Side-chain replacements in a nanobody against a cyclophilin TM1367-like protein

The target was a cyclophilin TM1367-like domain-containing protein from Chloroflexota, possibly just one domain of it: MTTIRIQIDEIEIYGTLDDSDTANAVVSVFPFSSSFNTWGDEIYFPIPIELDITNGQEVVLEGDIAYWPPGNALCIFYGQTPASRDGEIRAASEVSVIGSIQGDIQVLKSVNKRATINIELS

The starting binder was a 121-residue nanobody (VHH): QVQLQESGGGLVQPGGSLRLSCAASGRTDGAEEMSWFRQAPGKEREFVATAFKDESNKFYADSVQGRFTVSRDNAKNTVYLQMNSLKPEDTAVYYCAIEDDDGYGPEYGYWGQGTQVTVSS

Backbone model:
Amino acid sequence: MTTIRIQIDEIEIYGTLDDSDTANAVVSVFPFSSSFNTWGDEIYFPIPIELDITNGQEVVLEGDIAYWPPGNALCIFYGQTPASRDGEIRAASEVSVIGSIQGDIQVLKSVNKRATINIELS
Amino acid sequence: QVQLQESGGGLVQPGGSLRLSCAASGRTDGAEEMSWFRQAPGKEREFVATAFKDESNKFYADSVQGRFTVSRDNAKNTVYLQMNSLKPEDTAVYYCAIEDDDGYGPEYGYWGQGTQVTVSS
């Protein structure tokens, strides 16, 4: 398990990544800074790795951190997306869930979309 | 005030194609996301596709991946949905939506009236 610190403007939150090959590849790009996009209650941004899908799933949990191969993107889910239905949180297509946010995920609902996301090992 | 108008729906046989359009009018500066949804009779509205202002990014529901293509003409503030290899399961009213520019978060504040697509033999 790897602990990461995520900072967007004054918002600071922590997450844990598992020991999967996907998670380890993602960790290798940190520290990382990027602009980001939102898609409903999902933050996503491209990262400089290309991996195949592993243990793919569309239904995710609030707080999940996932890798999305079509965009080579890291995703953070903090609520409903446009694809969500039946009370489930859904990605647009299959993602590899590699970790989760610890603490109050709801702070992400107020992020400034023009800010920079910064991620580093804690 | 933003208004959205879908067009291009109709009746088509299985395996056929249709191209939907959605033109946005009113204040249209800077809409980052334009999306297609659909609602079949007796079902909840479901996501179909999203086109972003940066056309290198596109999202598709698994059920339409490889068959539908979303695209966007930023000069006309119009989003398109090219639907190929249509199946009876694609029968629905198709809606376009854009993000509400007054807030942060996931809400699509503006929706069109919808256009009917019927796929039947």

The target site combined strand residues N37, T38, W39, D41, Y44 and W68 with loop residues including G40, Q80 to A83, A92 to E94 and K113. Numbering runs sequentially along each chain, without an antibody scheme.

All structures and binding outcomes here were model predictions, and experiments might disagree. Each round made replacements in the binder and was compared with the reference, the best design so far. The first reference was the starting nanobody, which could not be placed reliably on the target.

1. E55→T, in CDR2, ranked about the same and was not kept. Neither version settled into a trustworthy pose, so there were no contacts to interpret.

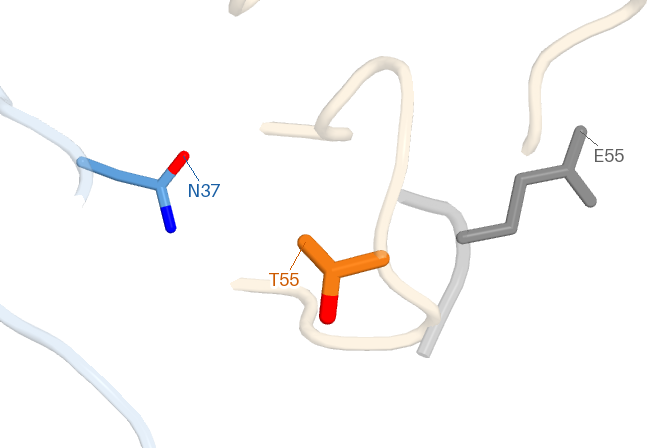
E55→T near target N37, with the old binder laid onto the new pose; in the close-ups, old side chains are gray, new ones orange and target residues blue. The close-ups each come from a single predicted structure, whose polar contacts are dashed; only those that persist from model to model count as bonds in the text.

2. F59→W, also in CDR2, ranked worse and was discarded. The binder's placement was uncertain with either ring, leaving the decline unexplained.

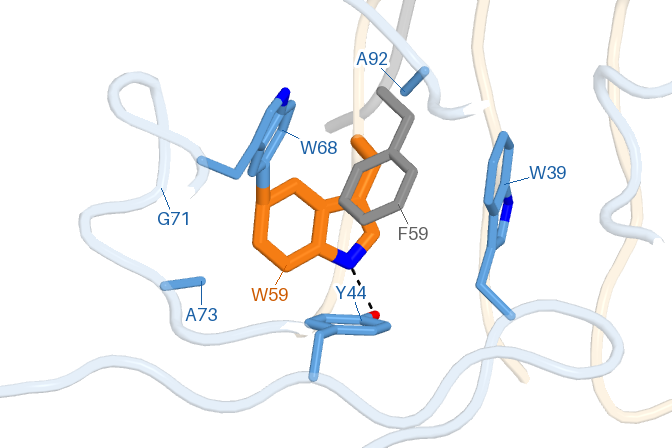
F59→W with target W39, Y44, W68 and A92.

3. P106→G, in CDR3, ranked better and became the reference. The binder now had a credible pose, with G106 grazing target G40 and D41. Proline restricts the backbone and lacks an amide hydrogen, so glycine may have freed the loop to fit the surface.

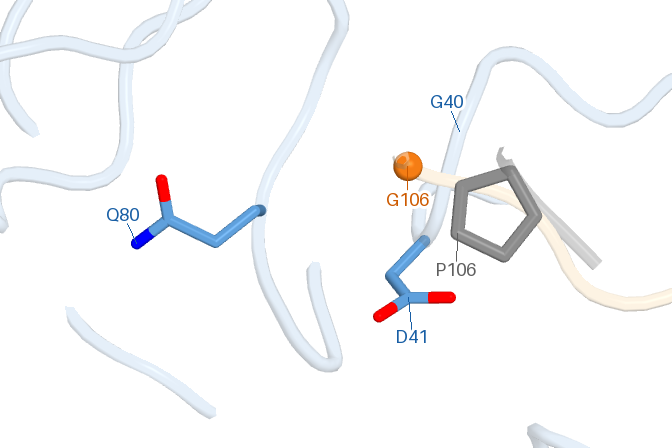
P106→G with target G40, D41 and Q80.

4. F59→W, tried on this new reference, ranked far worse. Binder F59 had nestled among target W39, Y44, W68 and A92, but with tryptophan the pose became unreliable again. The larger ring probably did not fit this aromatic pocket, and F59 stayed.

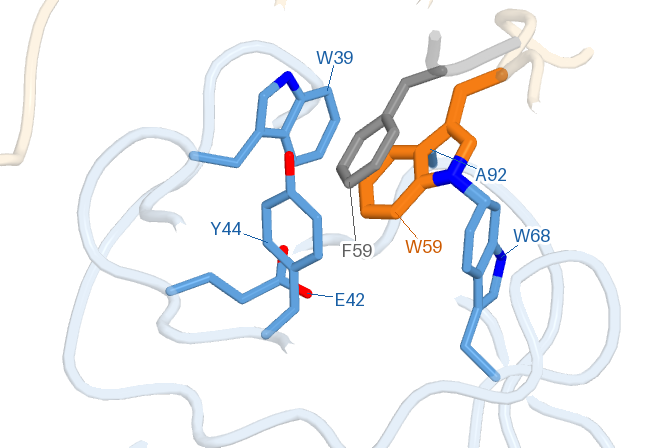
F59→W with target W39, E42, Y44, W68 and A92.

5. E33→Y, in CDR1, ranked better and was carried forward. Glutamate had rested against target W39. Tyrosine did too, but also reached target P82 and hydrogen-bonded to the backbone of target G40. A ring with a polar tip seemed well suited to nonpolar surfaces beside an exposed backbone group.

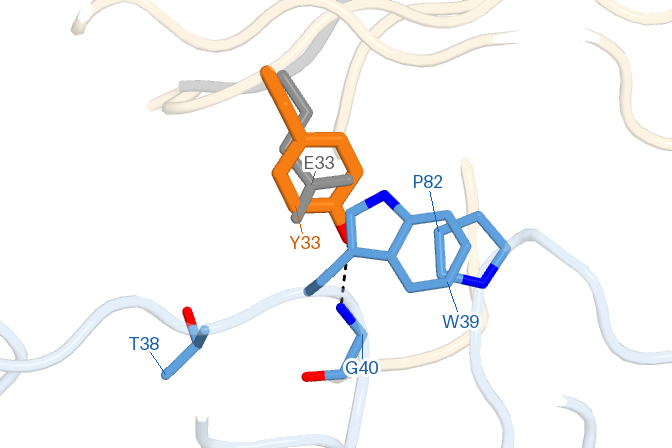
E33→Y with target T38, W39, G40 and P82.

6. E32→D + E55→T + D101→E together ranked better, and all three entered the reference. In CDR1, E32 had only brushed target K113, whereas the shorter D32 formed a salt bridge with it. Positions 55 and 101 had no lasting target contact before or after, and framework F37 lost touch with target P82. The salt bridge was a plausible explanation, but no replacement was tested alone on this reference.

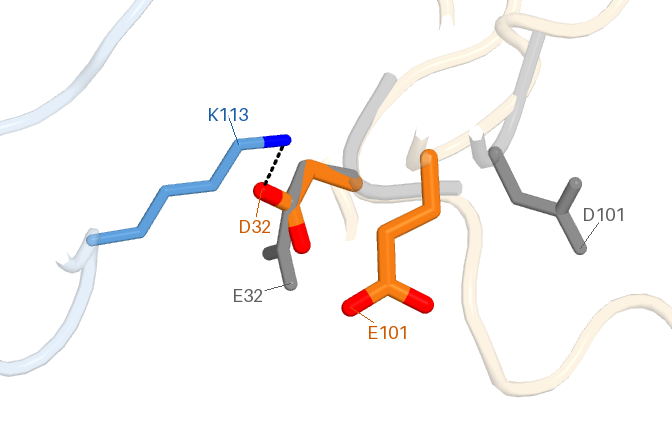
E32→D and D101→E with target K113.

7. D32→H ranked worse, so aspartate remained. Histidine traded the salt bridge to target K113 for a hydrogen bond to the backbone of target T38, while binder F37 regained target P82. These contacts apparently did not make up for the lost charge pair.

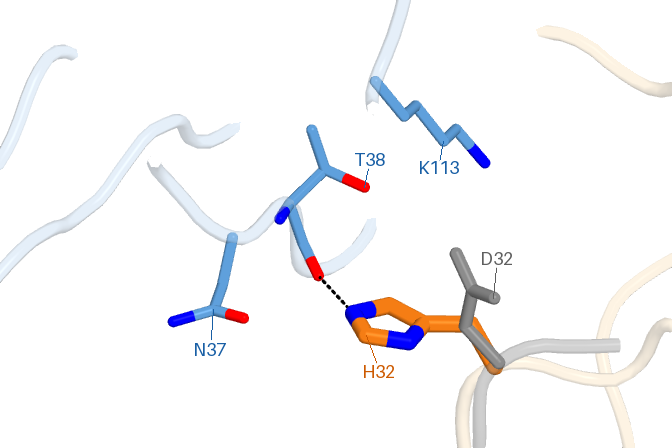
D32→H with target N37, T38 and K113.

8. Y104→R, in CDR3, left the ranking essentially unchanged and was not adopted. Tyrosine had skimmed target D41 and K109, and arginine found no stable partner, even in the acidic D41. Binder D32 gained a salt bridge with target R114, to no evident net benefit.

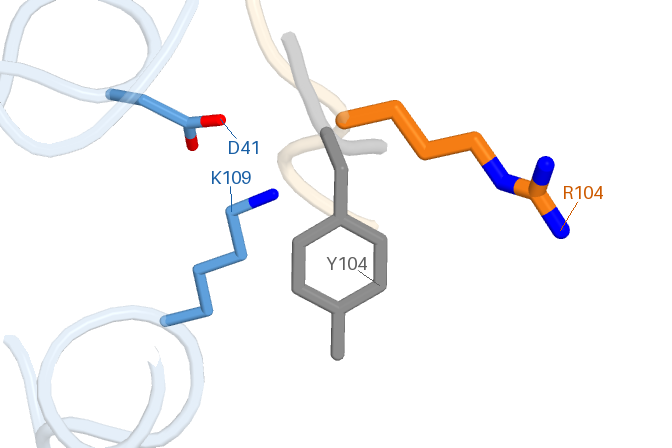
Y104→R with target D41 and K109.

9. With N57→D, in CDR2, the design ranked better and became the reference. Asparagine had lightly touched target N37 and Y44; aspartate lay against Y44 and hydrogen-bonded to it. A carboxylate is a good acceptor for a tyrosine hydroxyl, which may explain the gain. Elsewhere, binder F37 recovered target P82, while binder E99 lost a salt bridge to target K113.

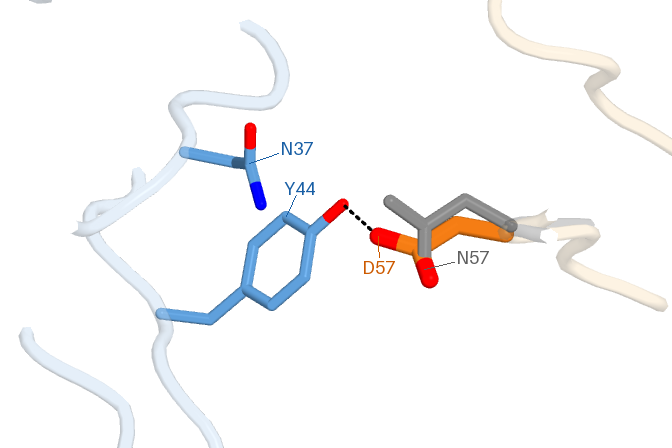
N57→D with target N37 and Y44.

10. D32→E + Y33→E + Y104→D ranked worse, and none was kept. E32 lost the salt bridge to target K113. E33 held on to target W39 and the G40 hydrogen bond but no longer reached P82. D104, like tyrosine, merely grazed target K109, and binder F52 parted from target Y44. Undoing the two earlier CDR1 replacements was the likely cause, though individual effects could not be separated.

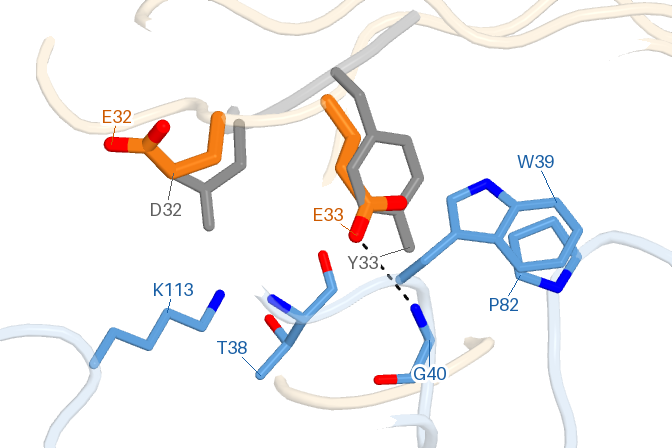
Y33→E and D32→E with target T38, W39, G40, P82 and K113.

11. Y104→S made little difference to the ranking, and the reference stood. A glancing contact with target K109 gave way to one with target D41, and binder E99 regained its salt bridge to target K113. The large ring at 104 appeared dispensable.

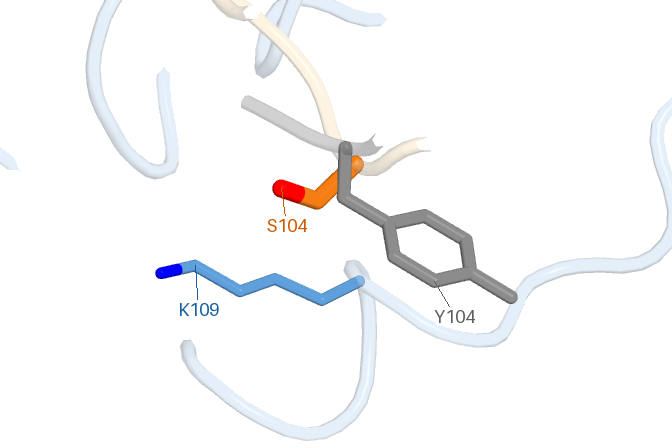
Y104→S with target K109.

12. F59→S ranked far worse and was dropped. Serine still touched target W39 and A92, even hydrogen-bonding to the A92 backbone, but lost Y44 and W68. The binder moved, making new contacts with target N37, T38 and A92, while D32 lost target K113 and both Y33 and F37 lost target P82. Together with the tryptophan results, this suggested that a phenyl ring was the size needed to seat the binder.

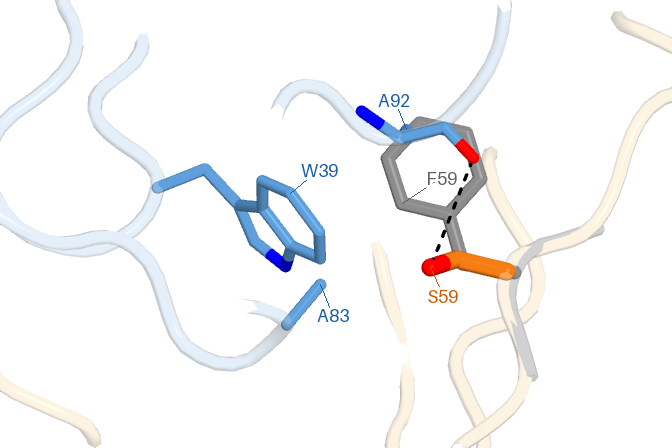
F59→S with target W39, A83 and A92, the old binder laid onto the new pose.

13. Y104→F ranked level with the reference and was set aside. Removing the hydroxyl ended the faint contact with target K109 and created no other, again suggesting that this side chain contributed little.

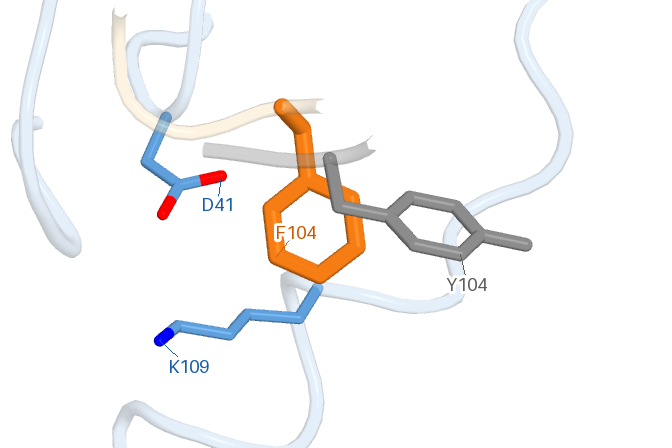
Y104→F with target D41 and K109.

14. Y108→F, in CDR3, ranked better and was retained. Both rings leaned on target P82, and the salt bridge from binder E99 to target K113 returned. A purely nonpolar ring may have suited the proline better, but the contacts did not clearly explain the gain, since the same bridge had returned in round 11 without benefit.

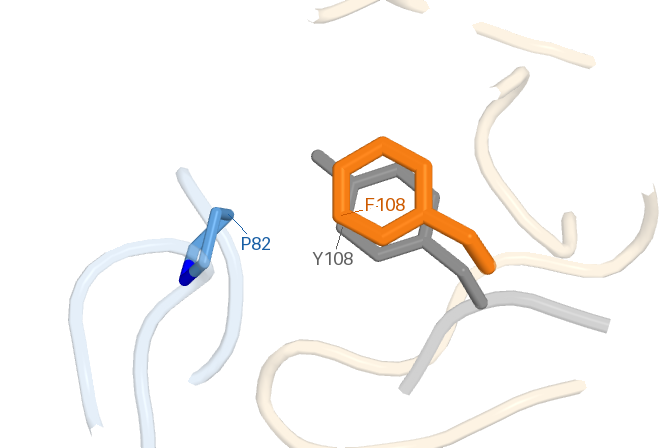
Y108→F with target P82.

15. Y33→W ranked far worse, leaving tyrosine in place. Tryptophan kept target W39 but lost P82, and its backbone hydrogen-bond partner switched from target G40 to T38. In CDR2, T50 lost its hydrogen bond to target W39, and F52 lost both W39 and Y44. The bulkier ring seemed to disturb the core of the interface, which a new salt bridge from framework E44 to target R85 did not offset.

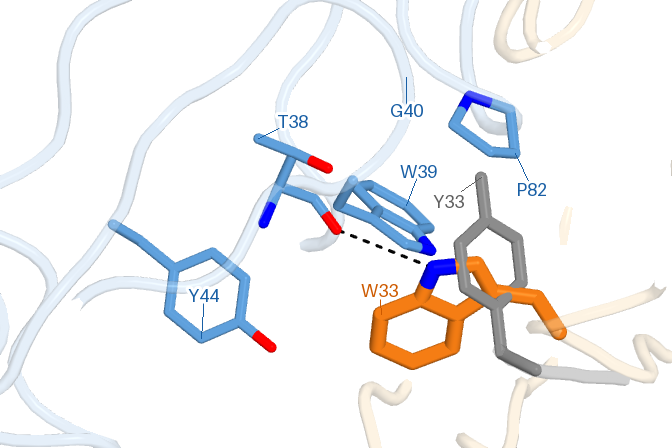
Y33→W with target T38, W39, G40, Y44 and P82.

16. The pair Y33→L + G106→I ranked far worse and was not carried forward. Leucine made only slight contact with target W39 and P82 and had no hydrogen bond to G40. Isoleucine pressed against target G40, T81 and P82, but the backbone-to-backbone hydrogen bond between G106 and target Q80 disappeared. So did the bond from the binder's G105 backbone to target D41, and the E99 salt bridge. Either replacement, or both, could have been responsible.

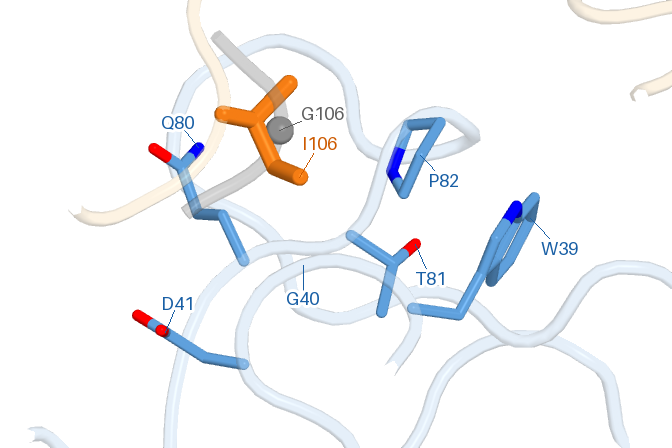
G106→I with target W39, G40, D41, Q80, T81 and P82.

17. Y33→T also ranked far worse and was discarded. Threonine scarcely reached target W39 and lost both P82 and the G40 hydrogen bond, while binder G106 lost its bond to target Q80. A short side chain apparently could not span this space, even with a hydroxyl.

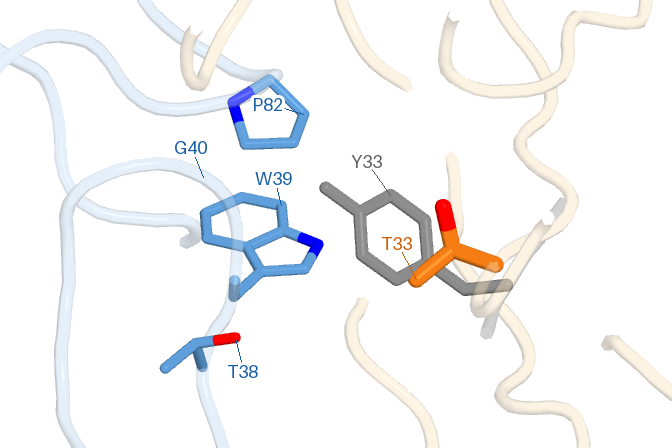
Y33→T with target T38, W39, G40 and P82.

18. E99→G + Y104→S, both in CDR3, ranked better and formed the new reference. Glycine gave up the salt bridge to target K113 and made no lasting contact, while serine brushed only target D41, where tyrosine had also brushed K109. These contacts did not explain the improvement. Y104→S alone had been neutral on an earlier reference, hinting that G99 or the combination mattered, perhaps by relaxing the loop.

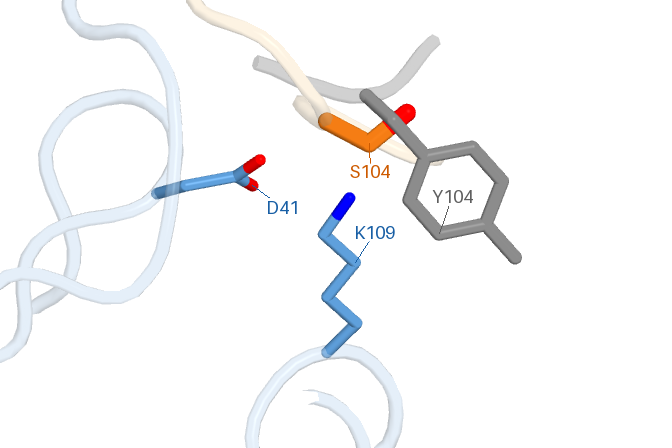
Y104→S with target D41 and K109.

The design from round 18 was the best overall. It ranked far better than the start and had a confidently predicted interface: QVQLQESGGGLVQPGGSLRLSCAASGRTDGADYMSWFRQAPGKEREFVATAFKDTSDKFYADSVQGRFTVSRDNAKNTVYLQMNSLKPEDTAVYYCAIGDEDGSGGEFGYWGQGTQVTVSS

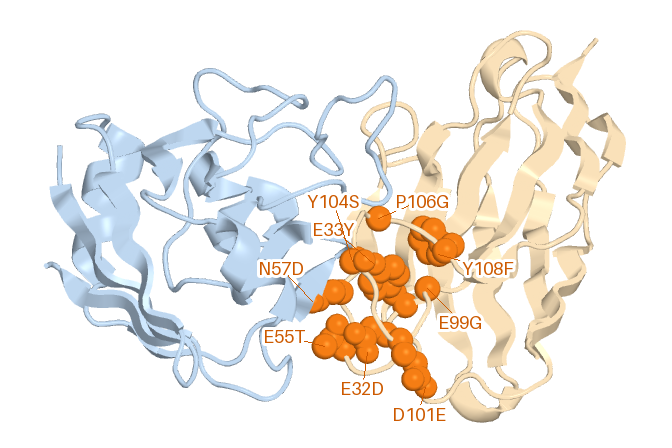
The whole final complex, with the target pale blue, the binder pale orange and side chains that differ from the start as orange spheres.

The predictions favored a binder that surrounded target W39 with well-fitted aromatic rings. Binder F59 filled the pocket formed by target W39, Y44, W68 and A92, and Y33 spanned target W39 and P82 while hydrogen-bonding to G40. Binder F47, T50 and F52 also contacted W39, and F37 met P82, though these four were never varied. At binder position 108, also against P82, phenylalanine was preferred to tyrosine.

Around this core, the predictions favored aspartate at binder position 32 for target K113, and at 57 for target Y44. They also favored glycine at 106, in a CDR3 stretch whose backbone bonded to target D41 and Q80. Binder position 104 tolerated varied side chains, and the salt bridge from 99 was dispensable. Binder E44 remained near target D86, and binder D62 near target E58 and E94, leaving like-charge pairings whose cost was untested. The choices to avoid, by these predictions, were tryptophan or a small side chain at binder positions 33 and 59, histidine at 32 and proline at 106.